The target is urease subunit gamma: MHLTVREEERIQLWAAAEMARRRLEKGVKLNYPEAIAVISDEILERAREGVIPMLTDMMEYGATILKREHVMVGVPDMLTILQVEALFPDGTKLVTVMNPIRD

The starting nanobody, numbered sequentially along its chain, is: EVQLVESGGGLVQPGGSLTLSCAASGSTSSIRNVAWYRQAPGKKRELVAGIDSEDLTYYMDSVKGRFTISRDNAKNSVYLQMNSLRAEDTAVYYCAAGNSRFSHRYNYWGQGTLVTVSS

A model of the two together, with the target as the first chain:
């Protein structure tokens, strides 16, 4: 199978997110890069599916995925902004989520 | 192993209200996330609102303030109260359920219920 660089990066992100979700299921709190992986994977998938077609809705959605209890102490304060380029039905857009881990 | 059945759709005038129900049966204890989607004629299916097993709710801007999602665990049901309906709310509404709070990957889908908003 021959994949582009972007496709390889997407698969690596998915794998990181899947590993992090398995840790969450075991009650393990996520570190900073694990939290980024889970939130980013969700945004990318919902955009690719076209089920959240408006950028502003996606920005709000990105803050509903993880709560403070799911991450290690300090991660919410380290993750003040998350930016992901996502493919929406009408083109690629930059999704910016301010303070994605709120409660 | 989980079956979802929507009901409550119908024809309603602009400004009216409807309550949609999503009844779950089977291995319902594994459900962690439920969402309502809709698909208007000629458009792609879009997310409307969702609720998790701890009653955290979220809504798309187009329905915020007009729609309310709720859950009744005793009846294994999720409801979508739709108020101040508009023509652009006309769609087939689907409920979907998944096994993880941390991924909105929905494994189970209902057959859909048609909501038509027309004068």
């Amino acid at each position: 199978m021959h994949l582009t660089v972007r496709e390889e990066e997407r698969i690596q992100l998915w794998a990181a997110a899947e590993m992090a979700r398995r840790r969450l299921e075991k009650g393990v709190k996520l570190n900073y890069p694990e939290a980024i992986a889970v939130i980013s994977d969700e945004i990318l998938e919902r955009a690719r599916e076209g089920v959240i077609p408006m950028l502003t809705d996606m920005m709000e959605y990105g803050a509903t995925i993880l709560k403070r209890e799911h991450v290690m102490v300090g991660v919410p304060d380290m993750l003040t902004i998350l930016q992901v380029e996502a493919l929406f039905p009408d083109g690629t857009k930059l999704v910016t989520v301010m303070n994605p881990i709120r409660d | 192993e989980v079956q979802l059945v929507e009901s409550g759709g119908g024809l309603v005038q602009p400004g009216g209200s409807l309550t949609l129900s999503c009844a779950a049966s089977g291995s319902t204890s594994s459900i962690r996330n439920v969402a309502w989607y809709r698909q208007a004629p000629g458009k792609k299916r879009e997310l409307v609102a969702g609720i998790d097993s701890e009653d955290l709710t979220y809504y798309m801007d187009s329905v915020k303030g007009r729609f309310t999602i709720s859950r009744d665990n005793a009846k294994n049901s999720v409801y979508l109260q739709m108020n101040s309906l508009r023509a652009e709310d006309t769609a087939v509404y689907y409920c979907a359920a998944g096994n993880s709070r941390f991924s909105h990957r929905y494994n189970y889908w209902g057959q859909g219920t048609l909501v038509t908003v027309s004068s």

All structures and effects on binding described here are computed, not measured.

## Positions 52 and 54

The first variant swaps binder Asp52 to Glu and Glu54 to Tyr in CDR2. Asp52 only grazes target Lys67, and Glu54 lies near the like-charged target Glu69. The pair scores far below the starting design, which stays. No reliable bound structure emerges, and neither swap can be blamed alone.

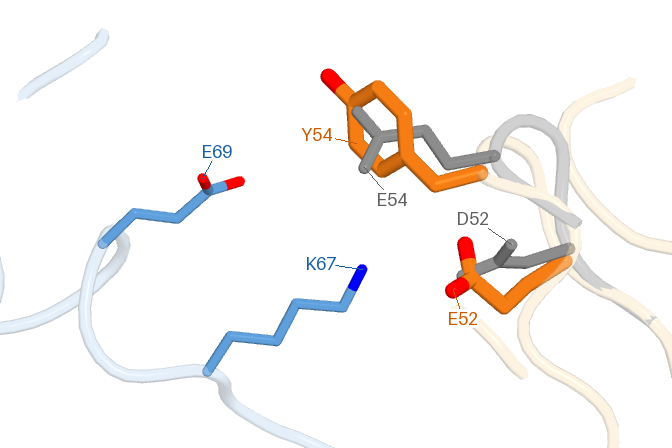
Asp52 to Glu and Glu54 to Tyr are overlaid on the earlier pose, with old side chains gray, new ones orange, and target Lys67 and Glu69 blue. The close-ups each come from a single predicted structure, whose polar contacts are dashed; the description keeps to bonds found in a majority of the models.

## Positions 103 and 105

In CDR3, Ser103 to Lys accompanies Arg105 to Glu. Ser103 touches target Arg21 and hydrogen-bonds to target Glu42, while Arg105 sits near that same positive arginine. This variant comes out far behind the start in the prediction. Although the new charges look complementary to the target, no dependable pose results, leaving the cause unclear.

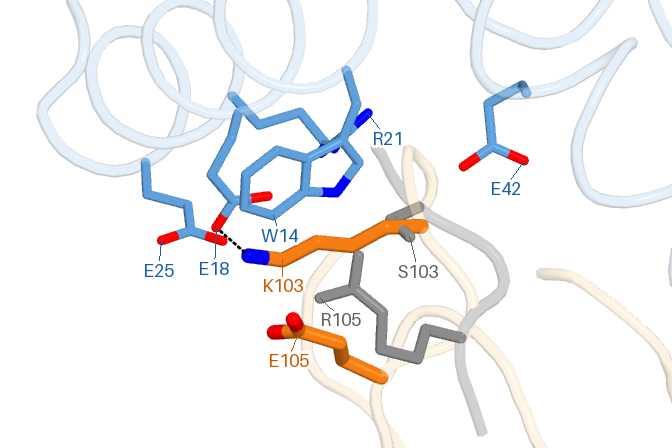
Ser103 to Lys and Arg105 to Glu appear with target Arg21, Glu25 and Glu42.

## Positions 54 and 103

Glu54 to Asp shortens the acid near target Glu69, and Ser103 to Pro removes the hydroxyl bonded to target Glu42. The variant scores above the start and becomes the running best.

Asp54 forms a salt bridge with target Lys67, and Pro103 rests on target His70. Binder Ser100 and Arg101 gain hydrogen bonds to target Glu25, while binder His104 loses those to target Glu42 and Tyr61. Proline may stiffen the loop in a favorable shape, but the swaps share the credit.

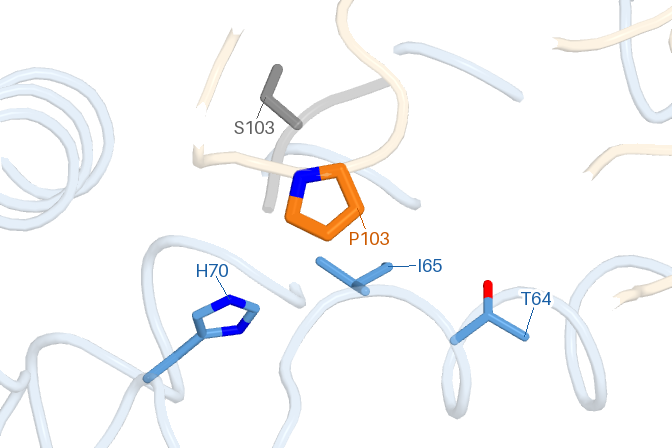
Ser103 to Pro is shown with target Thr64, Ile65 and His70, the old binder overlaid on the new pose.

## Positions 54 and 104

Asp54 to Glu comes with His104 to Met. Asp54 pairs with target Lys67; His104 lies against target Tyr61, Thr64 and Ile65, hydrogen-bonding to the threonine. Together the swaps are expected to hurt, and both are dropped. Glu54 keeps the salt bridge, but Met104 retains only the tyrosine contact. Lost hydrogen bonds may contribute, as may the longer acid.

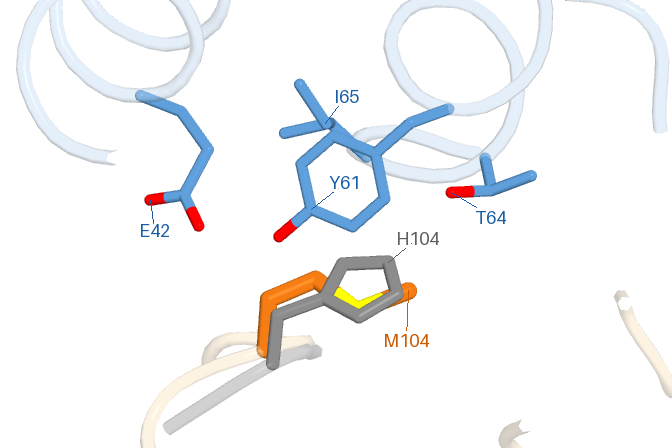
His104 to Met appears beside target Tyr61, Thr64 and Ile65.

## Valine at 103

Pro103 to Val replaces the ring that meets target His70. Predicted binding is much weaker, so proline stays. The variant finds no convincing pose, suggesting that proline's backbone constraint matters more than a small hydrophobic side chain as such.

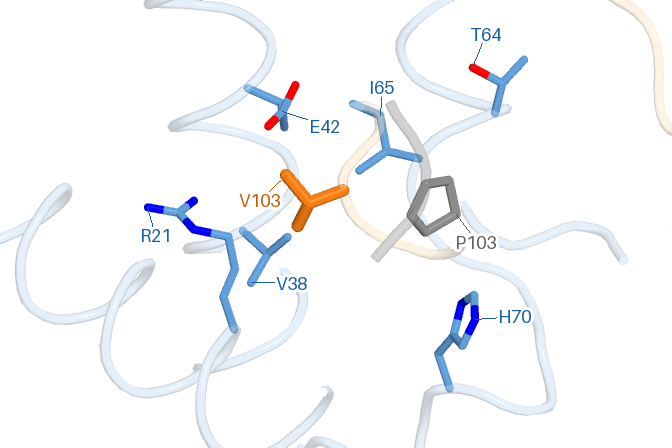
Pro103 to Val is overlaid on the earlier pose near target Ile65 and His70.

## Threonine at 52

Asp52 to Thr alters a residue that, in the running best, forms a salt bridge with target Lys67. The variant scores below that design and is set aside. Thr52 still hydrogen-bonds to the lysine, but a neutral hydroxyl probably attracts it less than a carboxylate does.

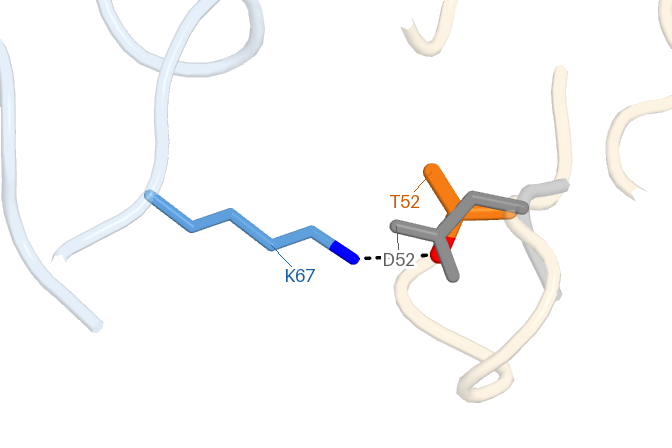
Asp52 to Thr is shown with target Lys67.

## Tyrosine at 104

His104 to Tyr enlarges the ring lying against target Tyr61, Thr64 and Ile65. The swap is expected to hurt badly, and histidine remains. No trustworthy complex is predicted; tyrosine may be too long to fit here or to reproduce the hydrogen bonds to the threonine.

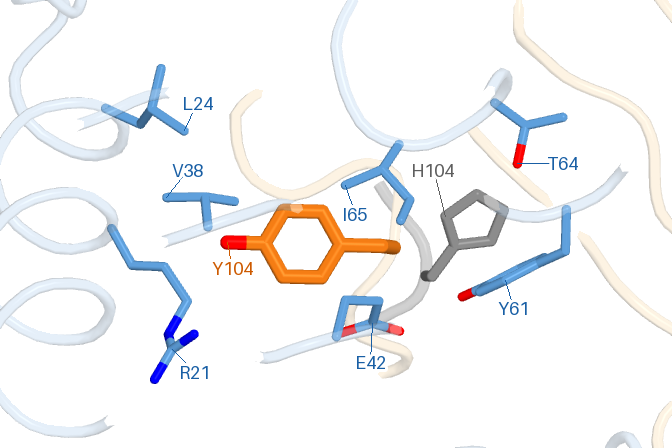
His104 to Tyr appears with target Glu42, Tyr61, Thr64 and Ile65.

## Glutamine at 102

Phe102 to Gln removes a CDR3 ring that contacts target Arg21, Leu24, Val38, Glu42, Ile65 and Leu66. The variant comes out ahead in the prediction and is the new running best.

Gln102 still touches target Arg21 and Leu24 and hydrogen-bonds to target Glu42, which also gains a salt bridge from binder Arg105. Binder Arg101 now reaches target Leu24. Giving the glutamate polar partners seems to outweigh the ring's broader packing.

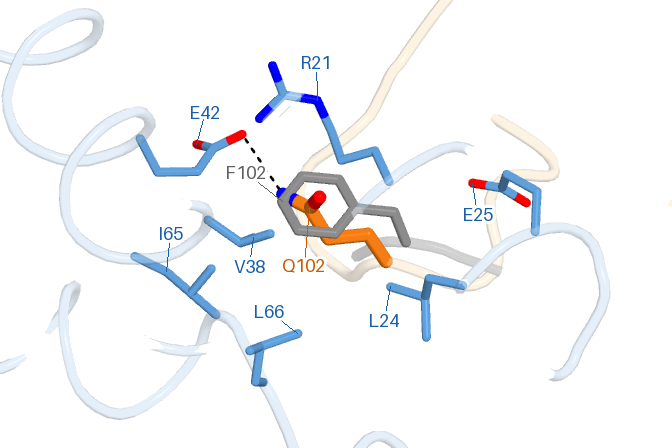
Phe102 to Gln is shown among target Arg21, Leu24, Val38 and Glu42.

## Asparagine at 102

Gln102 to Asn shortens the side chain bonded to target Glu42. It is predicted to bind more weakly, so glutamine stays. Asn102 bonds instead to target Glu25 and the backbone of target Arg21, and binder Arg105 loses its salt bridge. The amide apparently needs glutamine's length to reach its former partner.

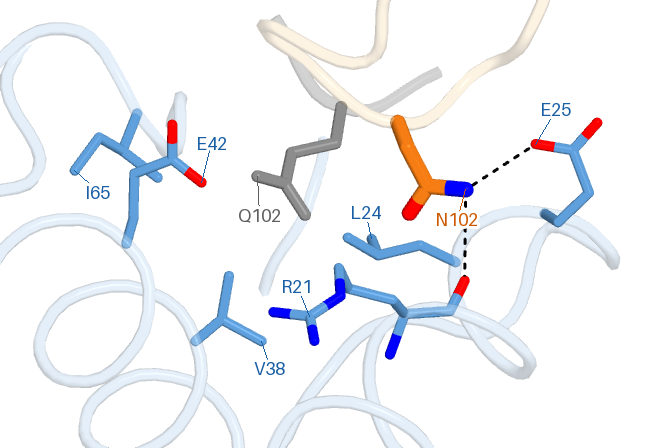
Gln102 to Asn appears with target Arg21, Glu25 and Glu42.

## Glutamate at 54

Asp54 to Glu, now alone, lengthens the acid paired with target Lys67 and close to target Glu69. It scores far below the running best and is discarded. Glu54 keeps both relationships, although binder Arg105 loses its salt bridge to target Glu42. The local contacts do not explain so large a drop.

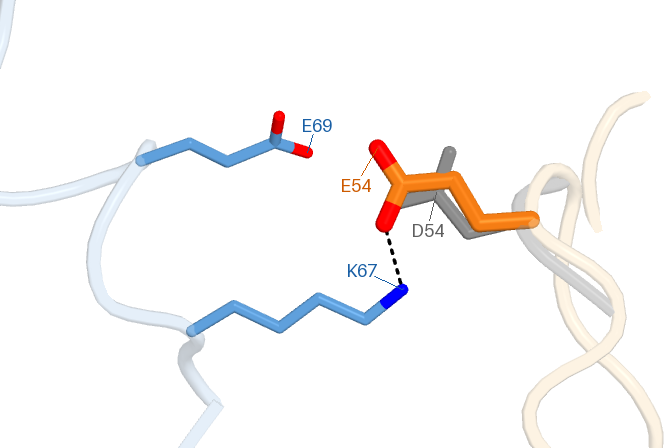
Asp54 to Glu is shown beside target Lys67 and Glu69.

## Isoleucine at 56

Leu56 to Ile moves the branch of a CDR2 side chain touching target Asp103. The prediction is essentially unchanged, and leucine is retained. Ile56 makes the same contact, so this spot seems to accept either shape.

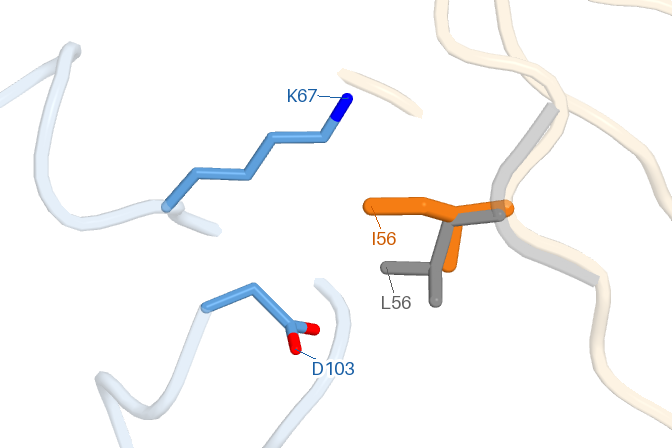
Leu56 to Ile appears with target Lys67 and Asp103.

## Leucine at 58

Tyr58 to Leu replaces a CDR2 ring that only brushes target Thr64. This variant is predicted to bind more tightly and takes over as the running best. Leu58 settles against target Glu60 and Tyr61, while binder Gln102 trades contact with target Arg21 for target Ile65. The smaller aliphatic side chain probably fits this helix surface better.

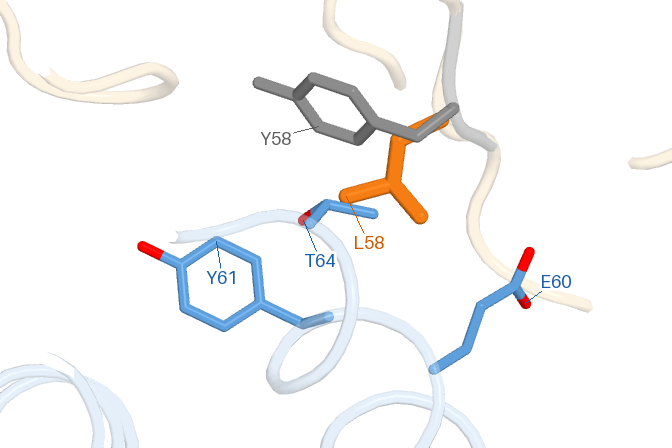
Tyr58 to Leu is shown with target Glu60, Tyr61 and Thr64.

## Isoleucine at 100

Ser100 to Ile removes a CDR3 hydroxyl that hydrogen-bonds to target Glu25. The variant falls far behind in the prediction, and serine stays. Ile100 makes no lasting contact, the pose shifts, and binder Arg101 loses its backbone hydrogen bonds to target Glu25 and His70. Serine likely helps hold this stretch of loop in place.

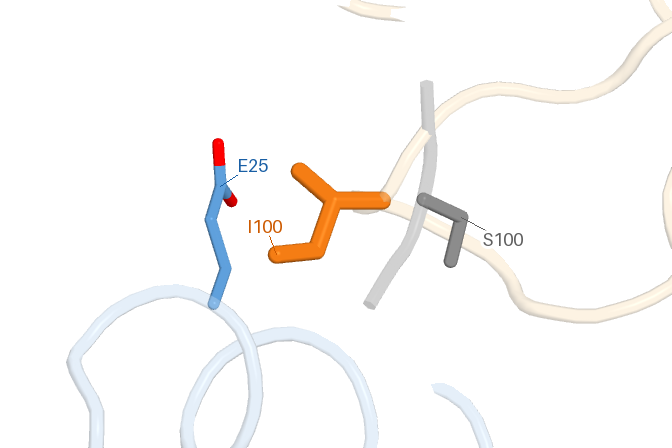
Ser100 to Ile appears with target Glu25.

## Positions 52 and 101

Asp52 to Glu is combined with Arg101 to Phe. Asp52 pairs with target Lys67; Arg101 lies on target Leu24 and Glu25 and hydrogen-bonds to target Glu25 and His70. Predicted binding is far weaker, and neither swap is kept.

Glu52 hardly contacts the lysine. Phe101 preserves the packing and its own backbone hydrogen bonds, but lacks arginine's bond to the backbone of target Glu25. Either loss could matter.

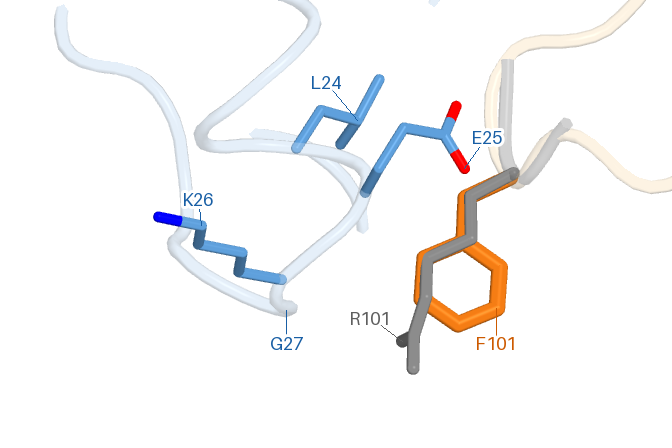
Arg101 to Phe is shown beside target Leu24, Glu25, Lys26 and Gly27.

## Tyrosine at 102

Gln102 to Tyr puts a ring back where glutamine touches target Leu24 and Ile65 and bonds to target Glu42. The swap is expected to hurt and is not adopted. Tyr102 contacts target Arg21, Leu24, Glu25 and His70 but lacks that bond. As with phenylalanine, aromatic packing seems an inadequate substitute.

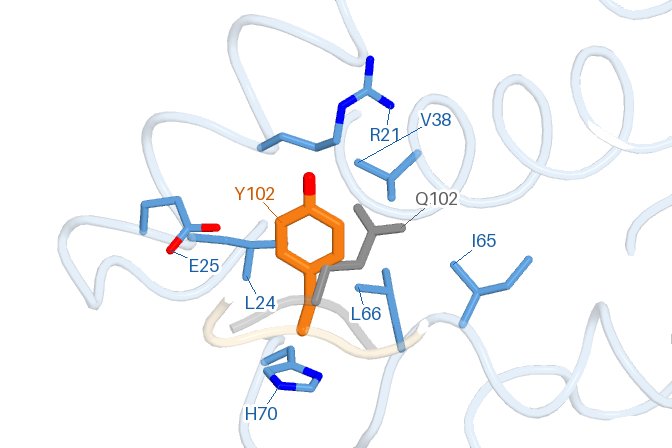
Gln102 to Tyr appears among target Arg21, Leu24, Glu25 and His70.

## Serine at 101

Arg101 to Ser trims the long side chain lying across target Leu24 and Glu25. The result scores far below the running best, which stands. Ser101 keeps only the backbone hydrogen bond to target His70, and binder Gln102 loses hold of target Glu42 and Ile65. Arginine may therefore help position its neighbor too.

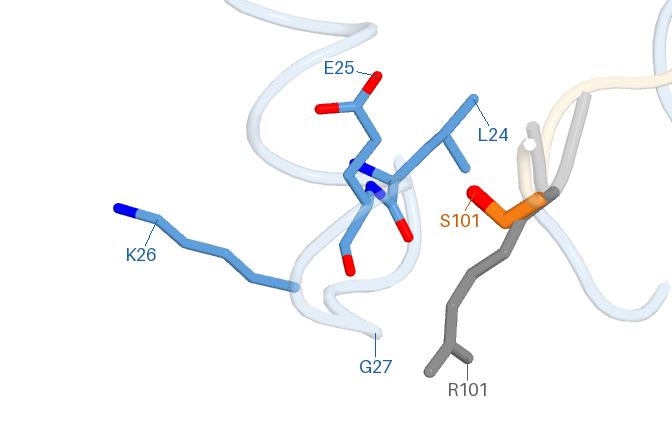
Arg101 to Ser is shown with target Leu24 and Glu25.

## Valine at 103 again

Pro103 to Val is repeated with binder Gln102 and Leu58 in place, and with proline now touching target Ile65 and His70. It again comes out far behind in the prediction and is dropped. No well-defined pose appears in either background, strengthening the inference that proline shapes the loop.

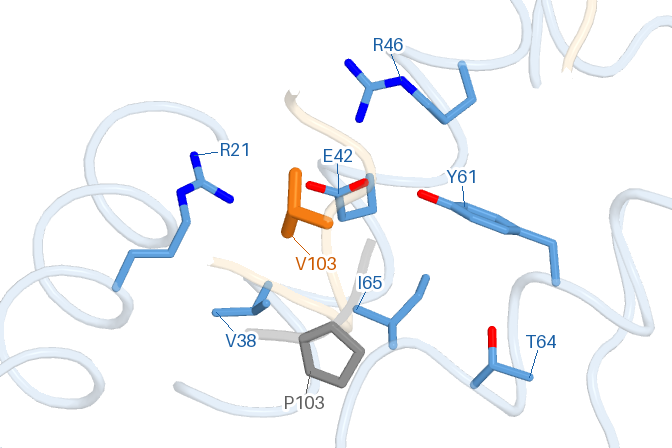
Pro103 to Val is overlaid on the earlier pose with target Glu42, Tyr61 and Ile65.

## Lysine at 100

Ser100 to Lys places a positive charge where serine bonds to target Glu25. The variant is predicted to bind far more weakly, so serine remains. No credible complex emerges despite the opposite charges. Taken with isoleucine, this suggests that the position needs a small hydrogen-bonding group.

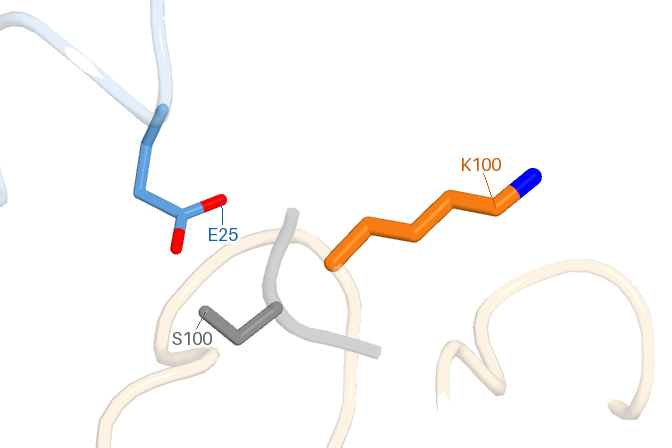
Ser100 to Lys is overlaid on the earlier pose beside target Glu25.

## Phenylalanine at 54

Asp54 to Phe removes the acid that pairs with target Lys67 and lies near target Glu69. This swap is expected to hurt greatly and is left out. The binder cannot be placed reliably. Losing the salt bridge and adding bulk probably cost more than any relief from repulsion.

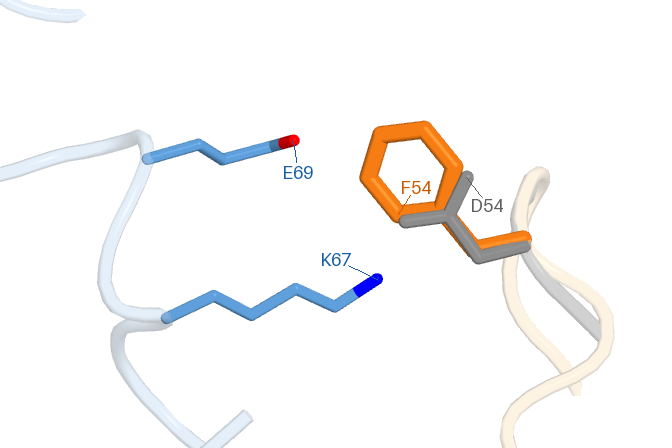
Asp54 to Phe is overlaid on the earlier pose with target Lys67 and Glu69.

## What the predictions favor

The overall best carries Glu54 to Asp, Tyr58 to Leu, Phe102 to Gln and Ser103 to Pro, and scores far above the start: EVQLVESGGGLVQPGGSLTLSCAASGSTSSIRNVAWYRQAPGKKRELVAGIDSDDLTLYMDSVKGRFTISRDNAKNSVYLQMNSLRAEDTAVYYCAAGNSRQPHRYNYWGQGTLVTVSS

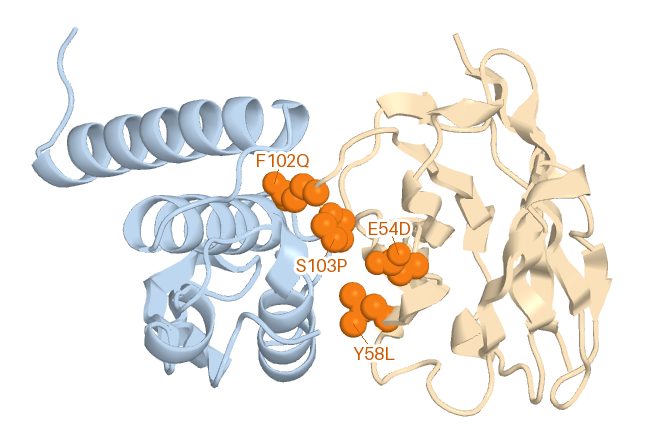
The final complex shows the target in pale blue, the binder in pale orange, and side chains that differ from the start as orange spheres.

In CDR3, the predictions favor a small hydroxyl at 100 and arginine at 101, both engaging target Glu25. Glutamine at 102 reaches target Glu42, which also pairs with binder Arg105. Proline at 103 meets target Ile65 and His70, and histidine at 104 suits target Tyr61 and Thr64.

In CDR2, they favor short acids at 52 and 54 around target Lys67, leucine or isoleucine at 56, and leucine at 58 against target Glu60 and Tyr61. Framework residues Tyr37, Leu47 and Met60 cover target Val51 and Ile52, while binder Asp61 and Lys64 bond to target Thr56, Asp57 and Glu60, though no variant tests these positions.

The predictions argue against bulk at 100, a short side chain at 101, an aromatic ring or shorter amide at 102, valine at 103, tyrosine at 104, and lengthening or neutralizing the CDR2 aspartates. They favor polar groups with just the reach their partners require, since a matching charge alone does not appear to be enough.